# Reading an arginine-rich patch: antibody variants against an ASCH domain

An arginine sits near the middle of this binding site, and the antibody surrounds it with an acid, a tryptophan from each chain and small greasy side chains. An arginine has a positive charge but also a flat face, so it can reward both kinds of partner. The target is an ASCH domain-containing protein from Streptomyces, and the binder is an antibody Fv made of a heavy chain (VH) and a light chain (VL). Structures and binding outcomes alike are computed from models of the complex, not measured.

Target: MTTLKRALLLSVHPQYAEAILLGTKTVEIRRQRVAVEPGIPLILYGTSPTKALLGAARIATVEVGHPDAIWELHHEHVGVDRVVFDRYVQAAPEVTALGIEEPITFAEPIPLARIRRALEFRPPQSYQYVSDSFVRDLVLRYPVAKELTKLMTESR

Starting binder: VH: EVQLVESGGGLVQPGGSLRLSCAASGFTLSSYWIHWVRQAPGKGLEWVASINPKTGTTSYADSVKGRFTISADTSKNTAYLQMNSLRAEDTAVYYCAREGVDTEYDVGYVIAYLDYWGQGTLVTVSS VL: DIQMTQSPSSLSASVGDRVTITCRASQSIYDSLAWYQQKPGKAPKLLIYSANSLQSGVPSRFSGSRSGTDFTLTISSLQPEDFATYYCQQTYSSRWTFGQGTKVEIK

Predicted starting complex, target first:
């Protein structure tokens, strides 16, 4: 049994965080390269107005490509129409498609106001890596996040 | 600096057609969404249409869908609004506007707004 | 389409007054709302984007806020040059909509 040493914490617009956790959005698009390996745990921070950790998932795939190619492959799974997609990607020559599986919704959101002081947490502008020690501290303080430990453990 | 200049307005009969132009300067048209917004005399603002000049993706208000066509010629740095089957209620000042986006945070979504507007061109649809 | 209901339709106030204009969305639009100022015979001018972010060059007496689907533009100390009509706009959906406008008259 191998404990993963880090997770990806992603700041996500609340509607997309909700769709990911419901399983209706299985691909998240980022305008820049996100250098992560498949299999890494994903922690979802829903941005304003939600401002809370909402749940977790696993990164299944990481694909980098031109926006048109990524749209052609994944449009049924990104949870947005072409207008919204084009607005987000702007003139970026490449985007990252993060394939997402195993969504886990926390029984209650963990509000920023509670975790900011306790864990000295500041939400990232886009994403950040967090250590397994951060995850352990989070789970210790907030039992609603305990299923996150399943994602920190690879199957053998 | 950034400028948008509309032209092509005028008087037209109901059922007629008219093409508006929006000449852009101070920025590259293909890098920004372009919008048409209209304002009937003494009334509020009504969004009409948008285009991404790079990809050709468009969106239209229900009130004009099927009758108006937004387009862009990036080689001329100019956007257009082709208006067909014009009605009296299409009488308005037509503004061209550029879409800005908030890119400070990358949260998988951007919030857009209209940061630069032209001075408008008047379209009057009357018998 | 998402309806934006603005109130009041007009108001009168004195220089120095605090002025509040509200805009209600017919559904959640999160923070995808902009405020514009329009003076007679002129094109609209962006004041606030992303619900509460002040556009460059706009005086700090202007501010925006959100509570649920209710959005507020506040002018903390009204100045003579603030005589104008104000519009909110949702930019959440693929098809954008404006509020009906609020005319601010200086006494």
């Amino acid at each position: 049994m191998t404990t993963l040493k880090r997770a990806l914490l992603l700041s996500v617009h609340p509607q997309y965080a909700e769709a990911i956790l419901l399983g209706t959005k299985t691909v998240e698009i980022r305008r820049q390269r996100v250098a992560v390996e498949p299999g890494i745990p994903l922690i979802l921070y829903g941005t304003s107005p939600t401002k809370a950790l909402l749940g977790a998932a696993r990164i299944a795939t990481v694909e980098v490509g031109h926006p048109d190619a990524i749209w052609e492959l994944h449009h049924e799974h990104v949870g947005v129409d072409r207008v919204v997609f084009d607005r987000y990607v702007q003139a970026a020559p490449e985007v990252t498609a993060l394939g997402i599986e195993e969504p886990i919704t926390f029984a209650e959101p963990i509000p920023l106001a509670r975790i900011r002081r306790a864990l000295e947490f500041r939400p990232p502008q886009s994403y950040q890596y967090v250590s397994d020690s951060f995850v352990r501290d989070l789970v210790l303080r907030y039992p609603v996040a305990k299923e996150l430990t399943k994602l920190m453990t690879e199957s053998r | 600096e950034v400028q948008l200049v509309e032209s092509g307005g005028g008087l037209v009969q109901p059922g007629g057609s008219l093409r508006l132009s929006c000449a852009a300067s101070g920025f590259t048209l293909s890098s920004y969404w372009i919008h048409w917004v209209r304002q009937a005399p003494g009334k509020g603002l009504e969004w009409v249409a948008s285009i991404n000049p790079k990809t050709g993706t468009t969106s239209y208000a229900d009130s004009v869908k099927g009758r108006f066509t937004i387009s862009a010629d990036t080689s001329k740095n100019t956007a257009y609004l082709q208006m067909n089957s014009l009605r009296a209620e299409d009488t308005a000042v037509y503004y061209c506007a550029r879409e800005g986006v908030d890119t400070e945070y990358d949260v998988g979504y951007v919030i857009a707004y209209l940061d630069y507007w032209g001075q408008g061109t008047l379209v009057t649809v009357s018998s | 389409d998402i309806q934006m209901t603005q109130s009041p339709s007009s108001l009168s106030a004195s220089v120095g007054d605090r002025v509040t204009i509200t805009c209600r969305a017919s559904q959640s639009i999160y923070d995808s709302l902009a405020w514009y100022q329009q003076k007679p015979g002129k094109a609209p001018k962006l004041l606030i984007y992303s619900a509460n972010s002040l556009q460059s060059g706009v005086p700090s007496r202007f501010s925006g806020s959100r509570s649920g689907t209710d959005f507020t533009l506040t002018i903390s100390s009204l100045q003579p040059e603030d005589f104008a009509t104000y519009y909110c706009q949702q930019t959440y959906s693929s098809r954008w909509t404006f509020g009906q406008g609020t005319k601010v008259e200086i006494k």

Numbering runs sequentially along each chain. The central arginine is target R87. In the starting model, VH E99 forms a salt bridge with it, while VH W33 and VL W96 pack against it. Beside it, target D86 takes hydrogen bonds with VH T55 and T57. The long CDR-H3 loop continues across target H13, R30, Y88 and Q125, and VL covers H13, P14, Q15 and P49. Each variant below changes the parent sequence, meaning the best design so far.

1. Can the VL edge manage with less aromatic and polar reach? The mutations are VH S59G, VL Y30S and VL Y92F. S59 only grazes target V83. Y30 packs on H13, P14 and Q15, and Y92 both packs on Q15 and hydrogen-bonds to it. Result: the variant is a poorer predicted binder, so the parent sequence is kept. S30 reaches only H13, though it gains a hydrogen bond there, and F92 still packs on Q15 without its hydrogen bond. The smaller surface at position 30 and the missing hydroxyl at 92 may both contribute, but the mutations are not separated.

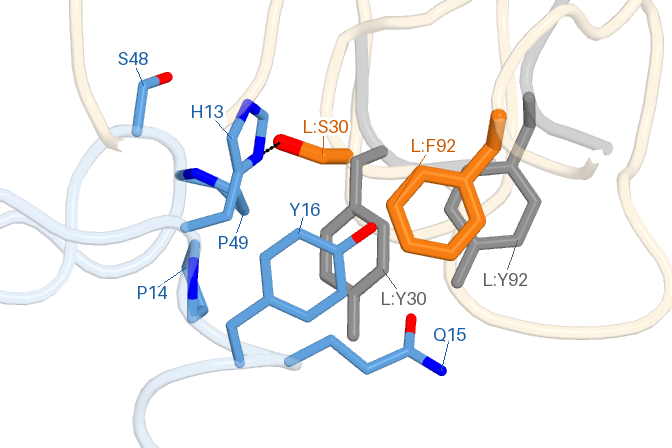
VL Y30S and Y92F beside target H13, P14, Q15 and P49, with the old side chains in gray, the new ones in orange and the target's residues in blue. Throughout, dashed lines are the polar contacts of just the one model drawn; the description keeps to bonds found in a majority of the models.

2. What happens when residues with little or no target contact change? VH T103D, VH I111P and VL S53T are made together. T103 lies at the fringe of R31, while I111 and S53 have no steady contact. Result: this variant is predicted to bind far more weakly, and the parent sequence stays. P111 now packs on H13, but VH T55 loses its hydrogen bond to D86 and T57 no longer packs on R82 or V83. Proline restricts a loop's backbone, which may disturb its surroundings, though the trio cannot be untangled.

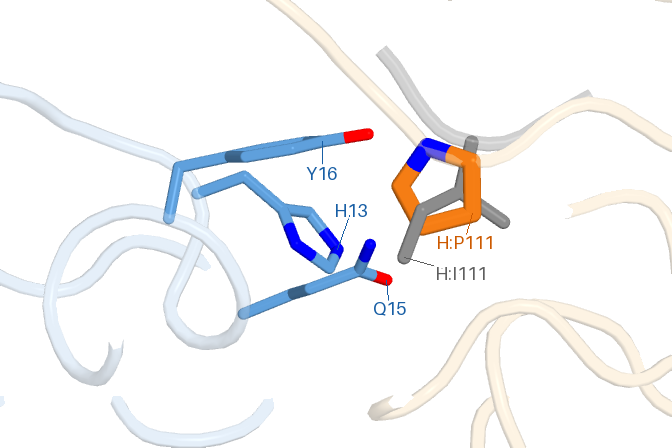
VH I111P near target H13, Q15 and Y16, with the old binder laid onto the new pose.

3. Does R87 need the VL aromatic ring? The mutation is VL W96Q, in CDR-L3, where W96 packs on R87. Result: a large predicted loss of binding, and the parent sequence is unchanged. The model does not settle on a reliable complex, so there are no new contacts to read. Glutamine is polar but lacks tryptophan's broad aromatic face, a likely reason it is a poor substitute beside the arginine.

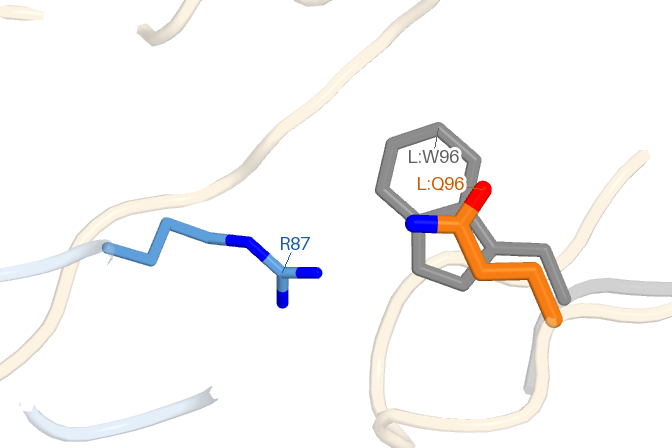
VL W96Q beside target R87.

4. Could a longer, greasier side chain serve next door? VL S94M replaces a serine that hydrogen-bonds to target D81 and packs on V83. Result: the mutation is predicted to weaken binding greatly, so it is not carried forward. M94 still packs on V83, but the hydrogen bond to D81 is gone and the whole pose shifts. VH W33 and T55 both lose contacts with D86. Methionine's bulk and lack of a hydroxyl plausibly suit this spot badly.

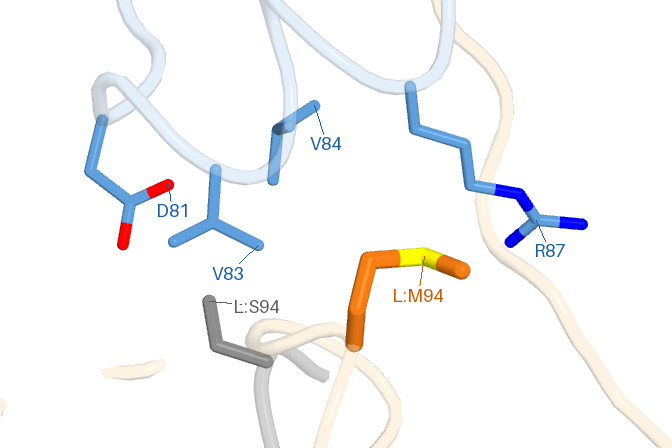
VL S94M near target D81, V83, V84 and R87.

5. How particular is the site about the acid in CDR-H3? The mutation is VH D106H. D106 hydrogen-bonds to Y88 and packs on it, while its backbone hydrogen-bonds to R30, S126 and the backbone of Q125. Result: the variant is a far poorer predicted binder, and the parent sequence remains. No dependable arrangement emerges from the model. Histidine does not supply aspartate's compact negative charge, which probably matters in a pocket lined by arginines.

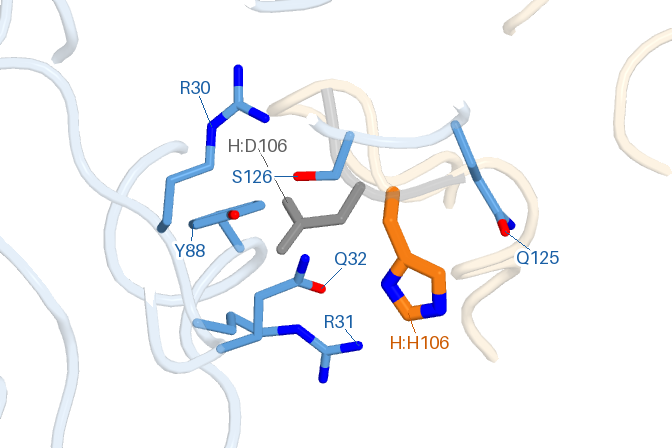
VH D106H among target R30, R31, Y88, Q125 and S126.

6. Can a flexible side chain replace a ring against H13 and Y16? VH Y109M tests this, since Y109 packs on both target residues. Result: predicted binding drops sharply, and Y109 is retained. M109 packs on Y16, I29, V80, F85 and Y88, so it finds plenty of partners but leaves H13. The pose moves, and T55 loses its hydrogen bond to D86. Methionine lacks the flat aromatic surface, which may be what holds the loop in its original place.

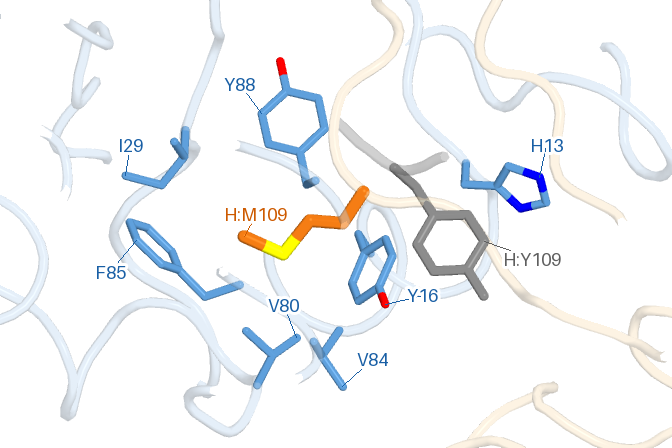
VH Y109M near target H13, Y16, I29, V80, F85 and Y88.

7. Is a greasy side chain required at the tip of CDR-H3? The mutation is VH V107S. V107 packs on S11, V12 and T47, and its backbone pairs with that of H13. Result: the variant is predicted to bind more tightly and becomes the parent sequence. S107 keeps the backbone pairing and packs on V12, H13 and T47. Elsewhere, VL D31 now packs on P49, while D106 loses its backbone hydrogen bond to S126. A small polar side chain may simply suit this partly polar surface better than valine.

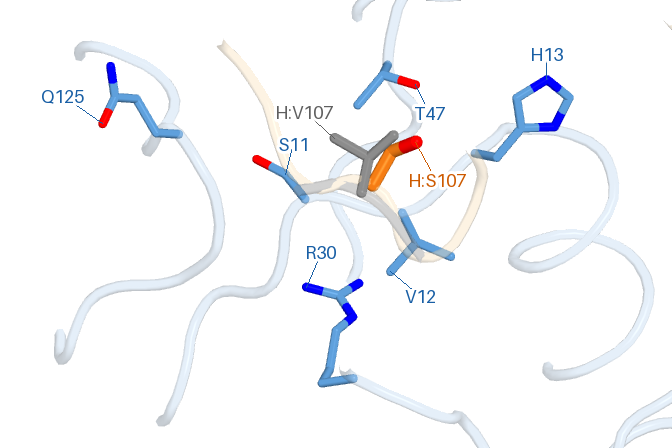
VH V107S beside target S11, V12, H13 and T47.

8. Is there room for a large ring where CDR-H3 has a glycine? VH S31T, VH G108Y and VL Y30Q are combined. S31 lies at the margin of Q90, and G108 comes close to Y16, E28, I29, R30 and Y88. Y30 packs on H13, P14, Q15 and P49. Result: the combination is predicted to weaken binding severely, so none of it is adopted. The modelled complex is too uncertain to interpret. Tyrosine's size is a plausible problem at crowded position 108, but blame cannot be assigned.

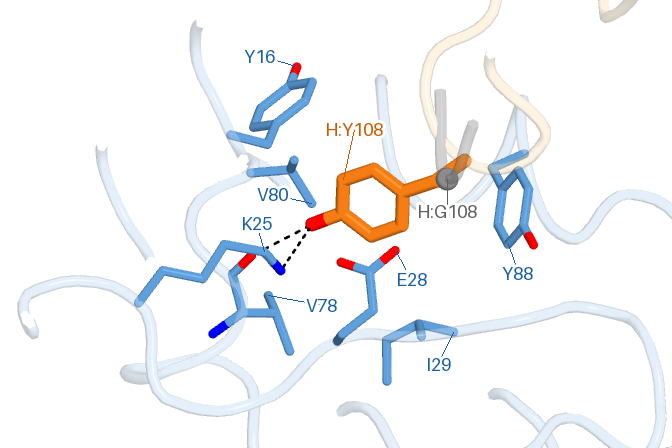
VH G108Y among target Y16, E28, I29, V80 and Y88.

9. What if the acids and the ring of CDR-H3 are changed together? The mutations are VH E99D, D106L and Y109E. E99 packs on R87 and forms its salt bridge. D106 bonds with Y88 and, through its backbone, with R30 and Q125. Y109 packs on H13, Y16 and V84. Result: a far poorer predicted binder, leaving the parent sequence in place. Again no trustworthy pose appears. Leucine removes the charge at 106 and glutamate removes the ring at 109, either of which could hurt, but the changes are not isolated.

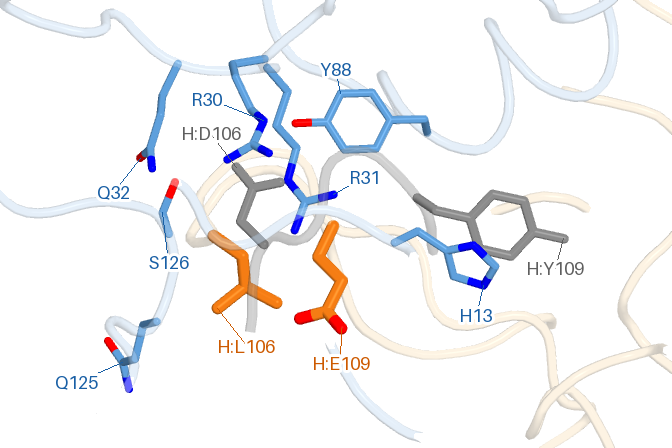
VH D106L and Y109E near target H13, R30, Y88 and Q125, with the variant laid onto the earlier design's pose.

10. Would an aromatic ring hold Q90 better than valine does? The mutation is VH V101Y, and V101 packs on Q90. Result: predicted binding falls by a large margin, so valine stays. The model gives no firm placement for the new ring. Tyrosine is much larger than valine, and limited space is the likeliest explanation.

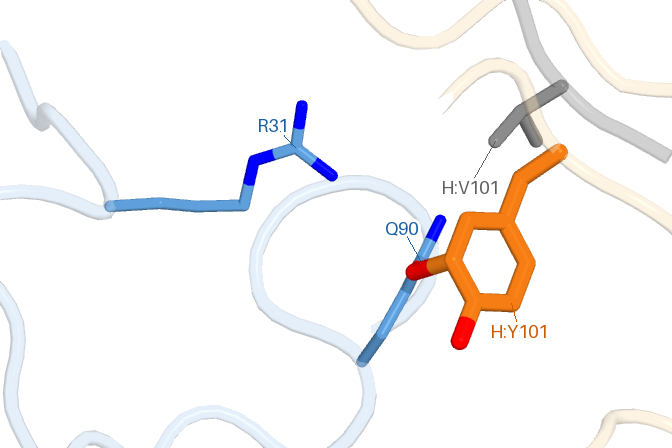
VH V101Y beside target R31 and Q90.

11. Does the charge at the fringe of CDR-H3 matter? VH E104K swaps a negative side chain for a positive one. E104 makes only marginal contact with Q125. Result: the mutation is predicted to strengthen binding, and the variant is the new parent sequence. K104 is no closer to Q125 than E104 was. The one listed gain is a hydrogen bond from the backbone of S107 to R30, so the contacts leave the improvement largely unexplained.

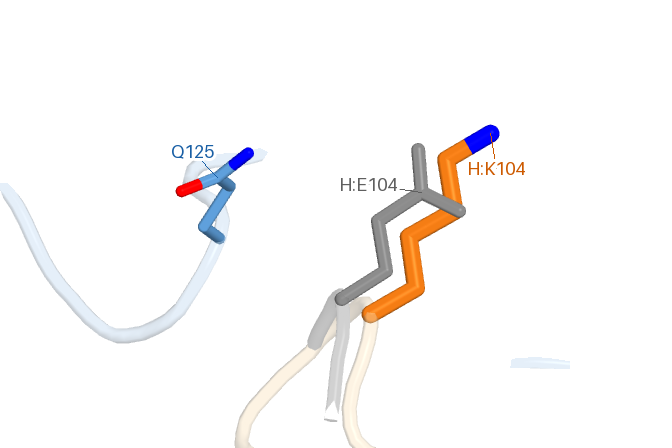
VH E104K near target Q125.

12. Can polar replacements work at three contact positions at once? The mutations are VH D106H, VH G108S and VL Y30D. D106 engages Y88, R30, Q125 and S126, G108 skirts Y16 and its neighbors, and Y30 packs on H13, P14, Q15 and P49. Result: the variant is predicted to bind much more weakly and is set aside. No reliable pose is available. Losing aspartate at 106 is a reasonable suspect, since the acid is replaced by histidine, but the other two changes may also contribute.

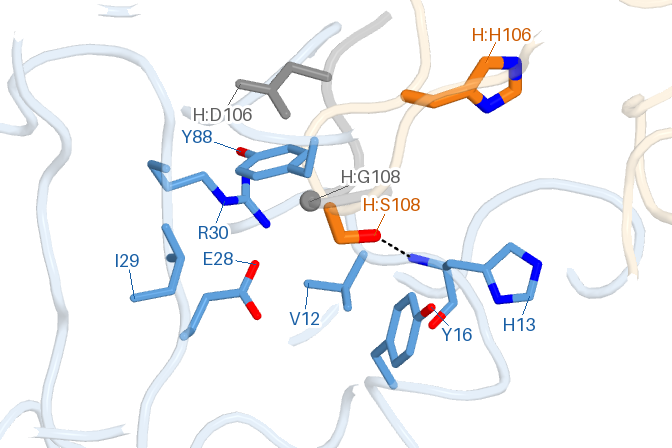
VH D106H and G108S among target H13, Y16, E28, R30 and Y88.

13. Is VL D31 useful for its polarity or just for filling space? The mutation is D31T, and D31 hydrogen-bonds to S48. Result: a poorer predicted binder, so aspartate is kept. T31 packs on P49 but has no hydrogen bond to S48. That lost polar contact is the probable cost.

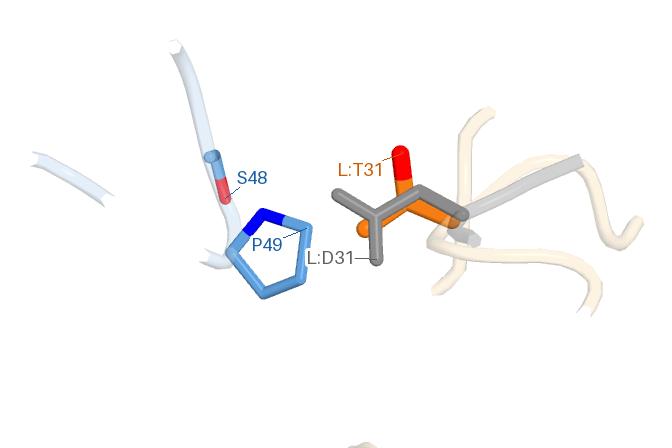
VL D31T beside target S48 and P49.

14. Will any acid do at position 106? VH D106E keeps the negative charge and lengthens the side chain. D106 still bonds with Y88, R30 and Q125 in the parent. Result: predicted binding is far weaker, and D106 stays. E106 only skims R30, Q125 and S126, and its bond to Y88 disappears. Nearby, Y105 loses Q125 and S107 loses its packing on H13. The extra length probably does not fit, so charge alone seems insufficient.

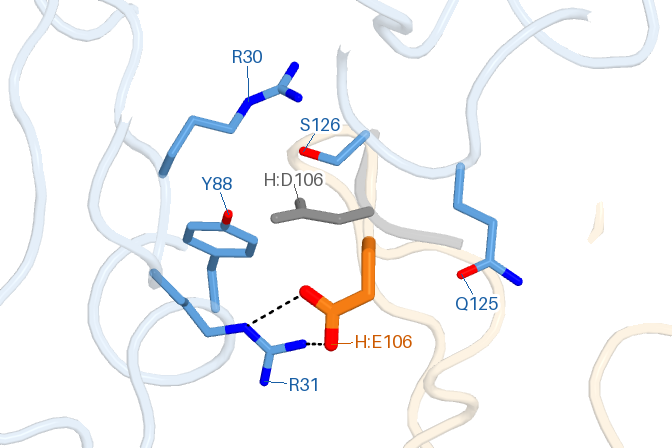
VH D106E near target R30, R31, Y88, Q125 and S126.

15. Can bulk be added along the VH surface? VH K54V, S107H and V110W are tested together. K54 sits at the edge of A91. S107 packs on V12, H13 and T47 and makes backbone hydrogen bonds to H13 and R30, while V110 packs on R87 and Y88. Result: the variant is a much poorer predicted binder, and the parent sequence continues. The model offers no settled complex. Two of the new side chains are considerably larger, so crowding is possible, but no single mutation can be faulted.

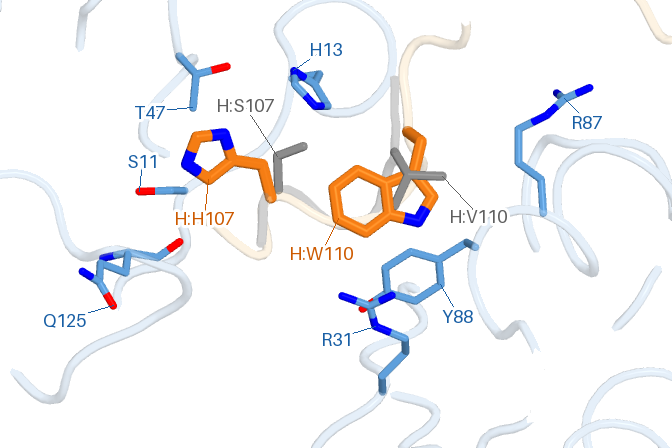
VH S107H and V110W among target H13, T47, R87, Y88 and Q125.

16. Does the ring at 109 need its hydroxyl? VH Y109F is joined by VH T103L and VL S93Y. Y109 packs on H13, Y16 and V84, while T103 and S93 lie at the margins of R31 and R87. Result: the variant is predicted to bind more tightly and replaces the parent sequence. F109 still packs on H13 and Y16, L103 stays marginal, and Y93 has no steady contact. VL Y92 gains packing and a hydrogen bond with H13, while S94 gives up V83. Keeping the aromatic ring at 109 may be enough there, but the gain belongs to the set.

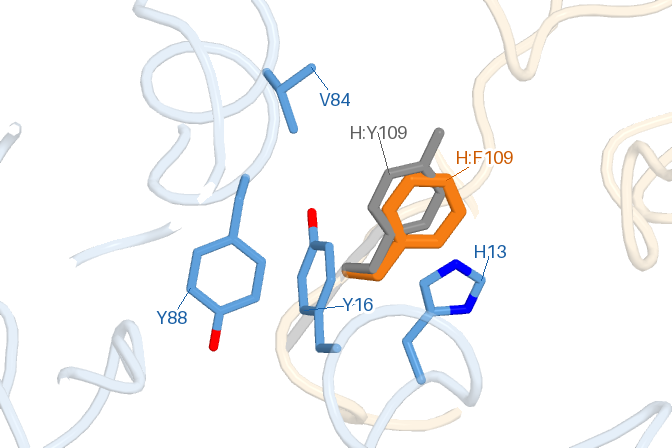
VH Y109F near target H13, Y16, V84 and Y88.

The last variant is the best design overall, and it is a far better predicted binder than the start. It carries VH T103L, E104K, V107S and Y109F, plus VL S93Y.

Final binder: VH: EVQLVESGGGLVQPGGSLRLSCAASGFTLSSYWIHWVRQAPGKGLEWVASINPKTGTTSYADSVKGRFTISADTSKNTAYLQMNSLRAEDTAVYYCAREGVDLKYDSGFVIAYLDYWGQGTLVTVSS VL: DIQMTQSPSSLSASVGDRVTITCRASQSIYDSLAWYQQKPGKAPKLLIYSANSLQSGVPSRFSGSRSGTDFTLTISSLQPEDFATYYCQQTYYSRWTFGQGTKVEIK

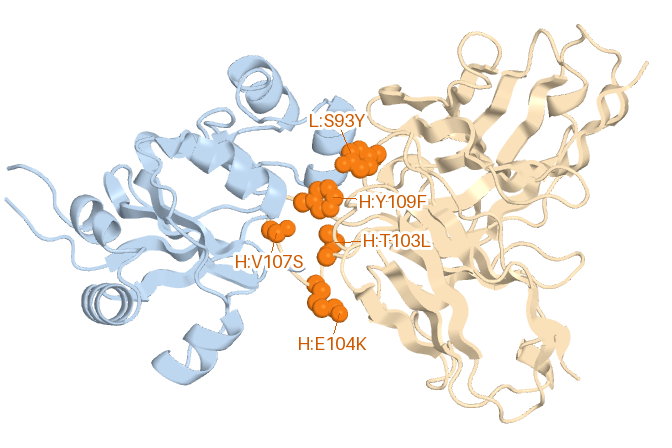
The whole final complex, with the target in pale blue, the binder in pale orange and the side chains that differ from the start as orange spheres.

What does this target want from a binder? The predictions favor an acid and aromatic surface around R87: E99 keeps its salt bridge and W33 its packing. VL W96 also looks important, since glutamine alone costs much, although its packing on R87 is not among the final model's main contacts. T55 and T57 supply small polar groups for D86.

At VH 106, the predictions favor aspartate specifically. Histidine and the longer glutamate each fail alone, and leucine fails in company. In the final model D106 also forms a salt bridge with R31. Position 107 favors small, polar serine over valine, while position 109 appears to want a flat aromatic ring, with phenylalanine acceptable in the company tested.

On VL, the predictions favor D31 for S48 and serine rather than methionine at 94. Keeping Y30 against H13, P14, Q15 and P49 is prudent, though its replacements were never tested alone. Avoid a large ring at VH 101, and be wary of bulk at 108 and 110, where the evidence comes only from combinations. Finally, the fringe of CDR-H3 deserves attention: E104K is predicted to help even though its own contacts scarcely change.